Researcher: The target is a bacterial SpoVG family protein: MDTVSEIQIIPVKPKDGLIAFASFVINGKVYVGNVAVYTRPADHSIRLVYPQKTLPNGKSIHCVHPITRELGEAIEQAVFQRYKQVIPDELS

The starting nanobody, numbered sequentially along its chain, is: QVQLQESGGGLVQAGGSLRLSCAVSGIIVEFNMMYWYRQAPGKQRELVAIIANGDLTYYADSAKGRFTISRDNTKNTVYLQMDNLKPEDTAVYYCNAQSGLKHYWGQGTQVTVSS

Predicted starting complex, target first:
Amino acid sequence: MDTVSEIQIIPVKPKDGLIAFASFVINGKVYVGNVAVYTRPADHSIRLVYPQKTLPNGKSIHCVHPITRELGEAIEQAVFQRYKQVIPDELS
Amino acid sequence: QVQLQESGGGLVQAGGSLRLSCAVSGIIVEFNMMYWYRQAPGKQRELVAIIANGDLTYYADSAKGRFTISRDNTKNTVYLQMDNLKPEDTAVYYCNAQSGLKHYWGQGTQVTVSS
Repeated sequence: MDTVSEIQIIPVKPKDGLIAFASFVINGKVYVGNVAVYTRPADHSIRLVYPQKTLPNGKSIHCVHPITRELGEAIEQAVFQRYKQVIPDELS
Repeated sequence: QVQLQESGGGLVQAGGSLRLSCAVSGIIVEFNMMYWYRQAPGKQRELVAIIANGDLTYYADSAKGRFTISRDNTKNTVYLQMDNLKPEDTAVYYCNAQSGLKHYWGQGTQVTVSS
């Protein structure tokens, strides 16, 4: 079973959907940093933008990203849970 | 071994401009979160600006509209362009890089804005 740990959140004042930057460790062994965290307006969730490199032709490619839906969702849940801990509850 | 070296600080009159530089070795600036912080006498260190993947930037309210963070990946260097400086901007400015689980700090460069 995959684990997501060592989650660091740098919250920012919301701008164009951006609410934070995140980093974390997968399975205690792989560090993933430089992840942008966006709010997803339709369902009150987040979307992660993983590190990218812009090629000379203007295309962007991801440097790292999950390749299974289960891991991708686990990361989103863990990051959002940590984000809510460092930012006061927006409802109540 | 990660090293960050700030430069470009100094004394400037209010309304003036300075460009700070942070030369980095041991990590690749292009692939890592890079930060500028500052600390005025008797105050806590505060975030000024962030540059992240795809040149995504963020500015604290005190810096927005006056400061610009940028980087030169061929020189592995991060910059902070500071315009319309005010006495309230007087502080030691620190470059910070996040790599892995750690944050790395430079020694800082003094910026003094006289009225």

Modeller: All the structures and outcomes here are computed predictions, not laboratory measurements.

Researcher: What does E30G/I50S, in the binder's CDR1 and CDR2, do?

Modeller: It is inferior to the start by the score. Neither design has a reliable pose, so contacts cannot explain the difference. The start remains the current lead.

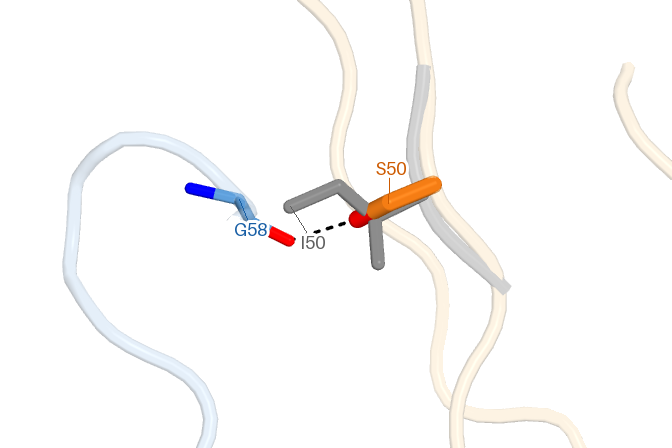
I50S near target G58, with the old binder laid onto the new pose; old side chains are gray, new ones orange and target residues blue. Dashes in these pictures mark polar contacts in a single prediction; a bond that most other predictions lack is treated as absent in the text.

Researcher: And N53Q, in CDR2?

Modeller: This candidate is superior by the score and becomes the current lead. A credible pose appears, with Q53 lying against target N34 and P51. Its backbone hydrogen-bonds to N34, and its side chain to the target backbone at N34, V49 and Y50. The extra methylene may give the amide the reach it needs.

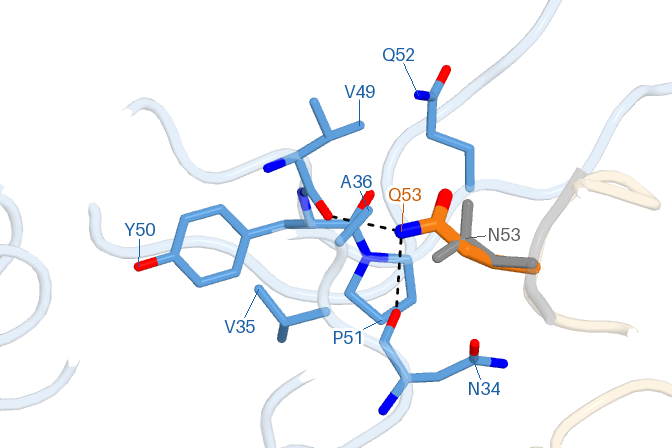
N53Q with target N34, V49, Y50 and P51.

Researcher: How does L101N, in CDR3, fare?

Modeller: The score rates it inferior. L101 rests against target E6 and makes a backbone hydrogen bond to Q8. With asparagine the pose becomes uncertain, perhaps because a small amide cannot replace leucine's packing.

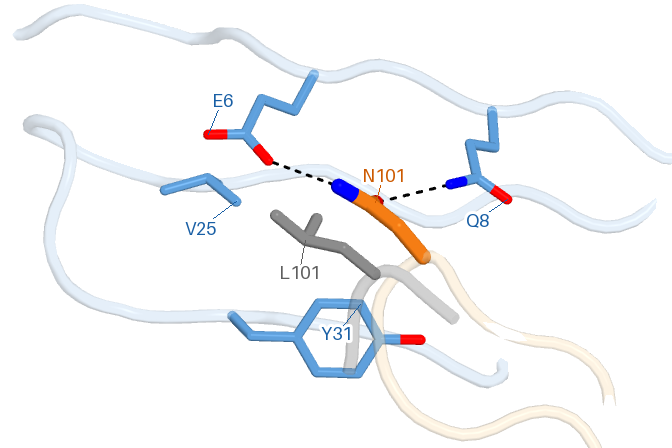
L101N with target E6, Q8, V25 and Y31.

Researcher: What about L101I?

Modeller: It too is inferior, with no dependable pose. Isoleucine is just as hydrophobic but branches nearer the backbone, so the two mutations together suggest that leucine's shape matters beside target E6.

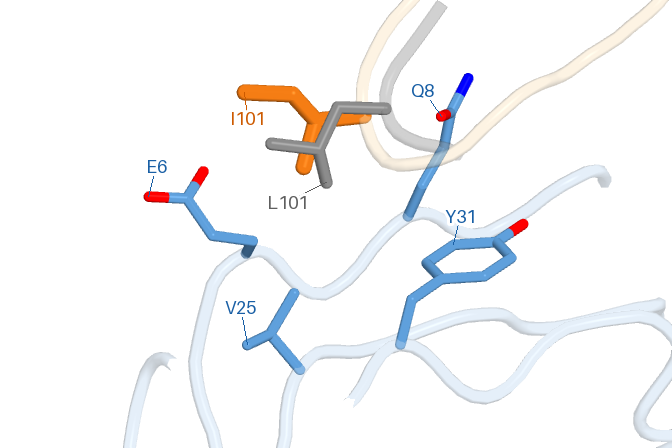
L101I with target E6, Q8, V25 and Y31.

Researcher: And Y58I/G100R, in CDR2 and CDR3?

Modeller: The pair is inferior by the score. In the current lead, Y58 touches target V12 and hydrogen-bonds to the K13 backbone, while the backbone of G100 bonds to target Y31. The candidate has no clear placement, and either mutation could be responsible.

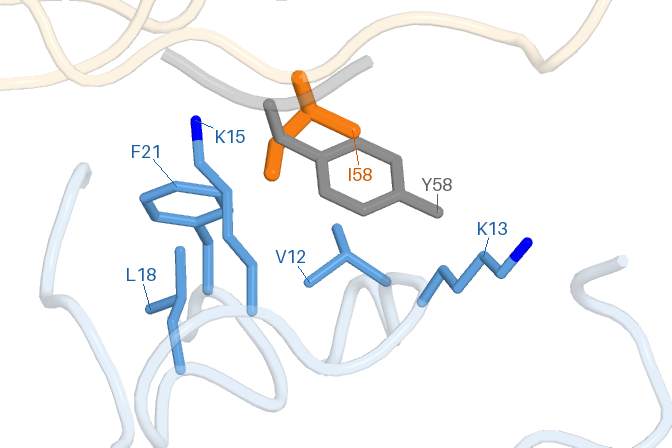
Y58I with target V12, K13, L18 and F21.

Researcher: What happens with I50V?

Modeller: The result is inferior, so the N53Q design stays. Binder I50 leans on target F21. Valine is a carbon smaller and may fill that space less well, though the pose is too uncertain to show it.

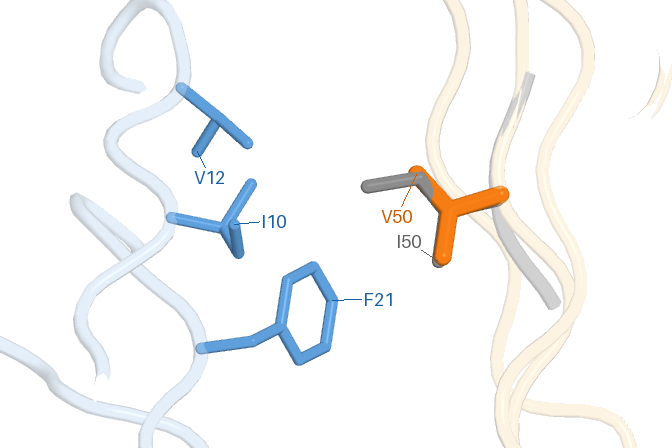
I50V with target I10, V12 and F21.

Researcher: How about Q53F/Q98F, in CDR2 and CDR3?

Modeller: By the score it is inferior, and it cannot be placed with confidence. Phenylalanine's ring can reproduce neither Q53's bonds to the target backbone nor Q98's hydrogen bonds to target Q8, S23 and Y31. The two effects cannot be separated here.

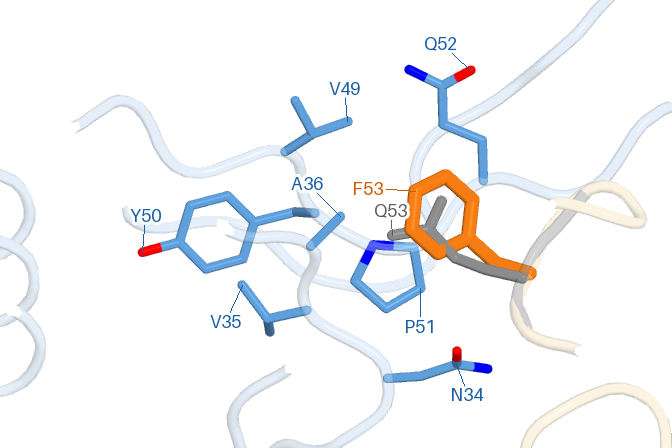
Q53F with target N34, V49, Y50 and P51.

Researcher: And A52I/Y58G, both in CDR2?

Modeller: This one is far superior by the score and takes over as the current lead. Where A52 meets only target F21, I52 also reaches N34. Glycine gives up Y58's packing on target V12 and its bond to K13, and only grazes V12 and F21.

Nearby contacts shift too. Binder I50 gains target I10, L56 gains L18, and M33 moves from F21 to G33, while Q53 loses its bonds to the N34 and V49 backbone. CDR2 seems to settle better on the hydrophobic strand surface, but neither mutation can be credited alone.

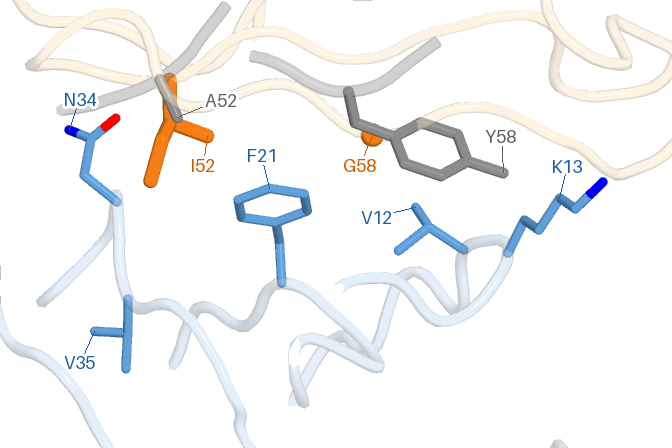
A52I/Y58G with target V12, K13, F21 and N34.

Researcher: What does I52A/H103Q, in CDR2 and CDR3, do?

Modeller: It is far inferior, with no trustworthy pose. It removes both the isoleucine covering target F21 and N34 and the histidine that hydrogen-bonds to target Q8. That fits a role for I52 without isolating it.

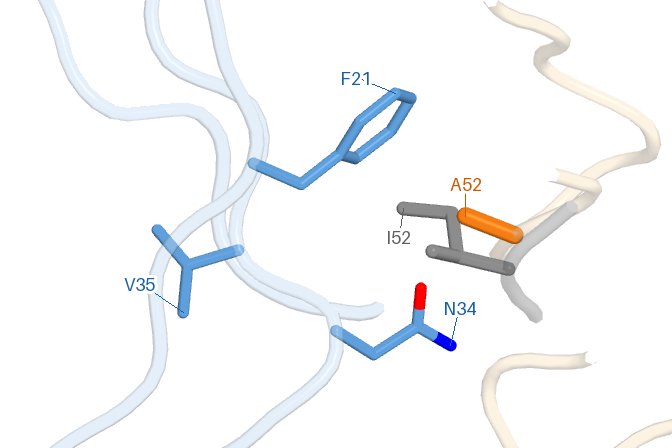
I52A with target F21, N34 and V35.

Researcher: And I52R/T57I, within CDR2?

Modeller: The score finds it far inferior, and the placement is again unresolved. Binder T57 only skims target L18 and F21, whereas I52 packs on F21 and N34. A long, charged arginine there is the likelier problem, though that is an inference.

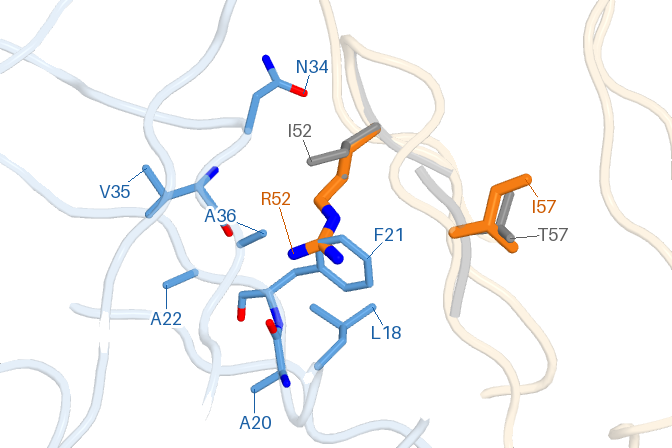
I52R/T57I laid onto the earlier design's pose, with target L18, F21 and N34.

Researcher: What about T57V alone?

Modeller: It is about level by the score and is not kept. Valine brushes target L18 and F21 as lightly as threonine does, so trading a hydroxyl for a methyl seems to matter little.

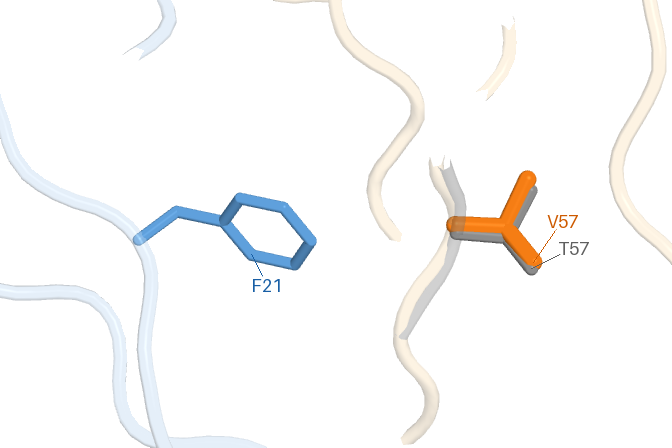
T57V with target F21.

Researcher: How does I50M compare?

Modeller: It comes out far inferior. Methionine keeps isoleucine's packing on target I10 and F21 and even adds V12, so the contacts do not explain the drop. With the valine result, it suggests a preference for isoleucine's particular size and shape.

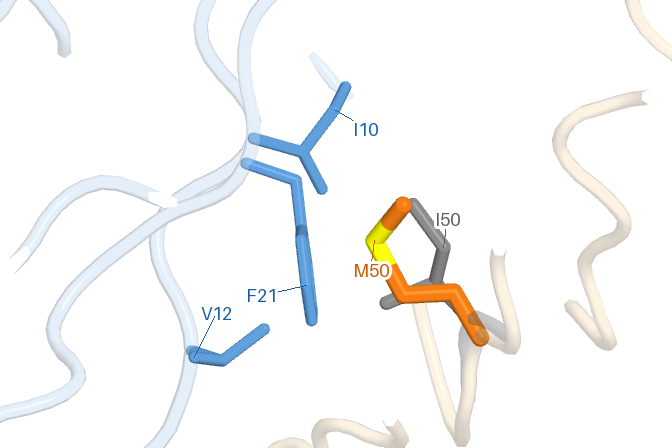
I50M with target I10, V12 and F21.

Researcher: And Q98T?

Modeller: That mutation is far inferior by the score, leaving no convincing pose. Threonine is polar, but probably too short to bridge target Q8, S23 and Y31 as glutamine does.

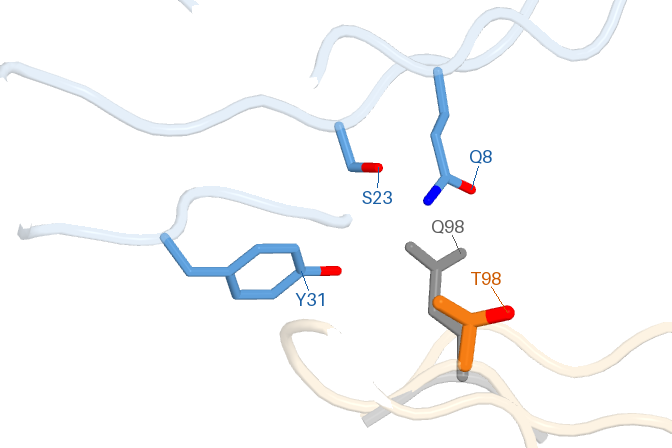
Q98T laid onto the earlier design's pose, with target Q8, S23 and Y31.

Researcher: What does Q53L do?

Modeller: The candidate is superior by the score and is carried forward. Leucine keeps the backbone hydrogen bond and the packing with target N34, while giving up the bond glutamine now makes to the backbone of target Q52. The amide thus appears dispensable in this pose. A nonpolar side chain may be easier to bury, although no new contact accounts for the gain.

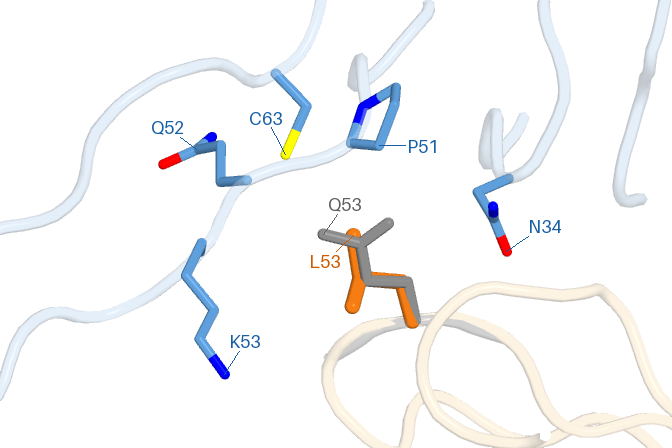
Q53L with target N34, P51, Q52 and K53.

Researcher: And Q98K?

Modeller: It is inferior to the current lead. Lysine still hydrogen-bonds to target Q8 and packs against Q8 and Y31, but the bonds to S23 and Y31 go, as does binder Y35's bond to Q8. Lysine can only donate hydrogen bonds, whereas glutamine also accepts them, which may be what this site needs.

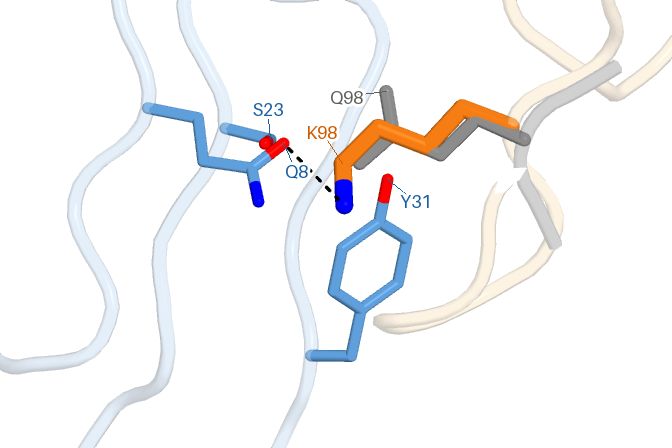
Q98K with target Q8, S23 and Y31.

Researcher: What about Q98L?

Modeller: By the score, leucine is far inferior. It makes only faint contact with target Q8, S23 and Y31, and binder Y35 again loses its bond to Q8. Similar bulk without a polar tip seems unable to sustain the network.

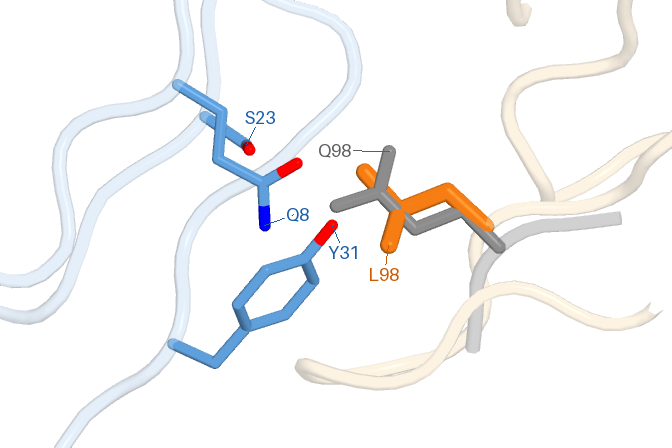
Q98L with target Q8, S23 and Y31.

Researcher: How does L56R, in CDR2, fare?

Modeller: The score is essentially unchanged, and L56 stays. Arginine keeps target F21 and exchanges packing on L18 for packing and a hydrogen bond with Y38. The gain and loss plausibly cancel.

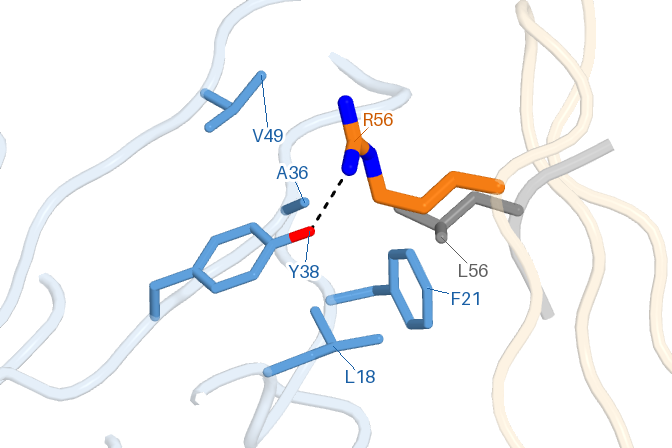
L56R with target L18, F21 and Y38.

Researcher: And G58Y/G100F?

Modeller: The pair is far inferior by the score. Y58 packs on target V12, L18 and F21 and bonds to the K13 backbone. F100 packs on target Y31, which glycine scarcely touches, and makes a backbone bond to it. Binder D61 also gains a salt bridge with K13, and L101 a backbone bond to Q8.

However, binder M33 loses target G33, Y35 loses its bond to Q8, and framework L47 loses I10. The added rings may disturb the central fit, but their individual effects are unknown.

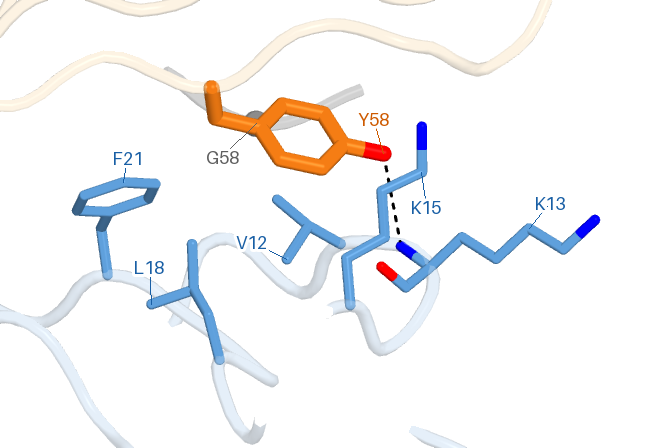
G58Y with target V12, K13, L18 and F21.

Researcher: Which design is best overall?

Modeller: The one carrying A52I/N53L/Y58G, which is far superior to the start by the score and has a confidently predicted interface: QVQLQESGGGLVQAGGSLRLSCAVSGIIVEFNMMYWYRQAPGKQRELVAIIILGDLTGYADSAKGRFTISRDNTKNTVYLQMDNLKPEDTAVYYCNAQSGLKHYWGQGTQVTVSS

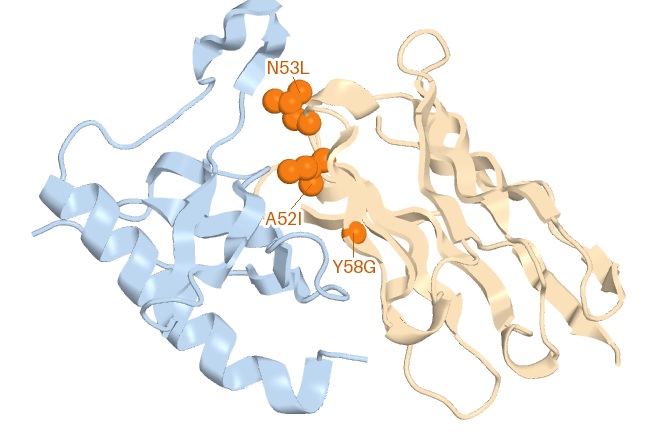
The final complex, with the target pale blue, the binder pale orange and side chains that differ from the start as orange spheres.

Researcher: So what does this target want from a binder?

Modeller: The predictions favor aliphatic side chains over the target's I10, L18 and F21, supplied by binder L47, I50, I52 and L56. Beside them, binder M33, I52 and L53 pack on target N34, which also hydrogen-bonds to the backbones of F31 and L53.

They also favor a polar network at target Q8, S23 and Y31. Binder Q98 bonds to all three, with Y35 and H103 joining at Q8, while L101 packs on target E6 and V25. Binder E30 forms a salt bridge with target K53, and Y59 pairs backbone to backbone with K13, though no candidate isolates either.

Positions 56 and 57 tolerate arginine and valine respectively. The predictions argue against replacing Q98, against even similar hydrophobic substitutes for I50 or L101, and against putting large rings at 58 and 100 together. On this surface, more contacts do not necessarily mean better predicted binding.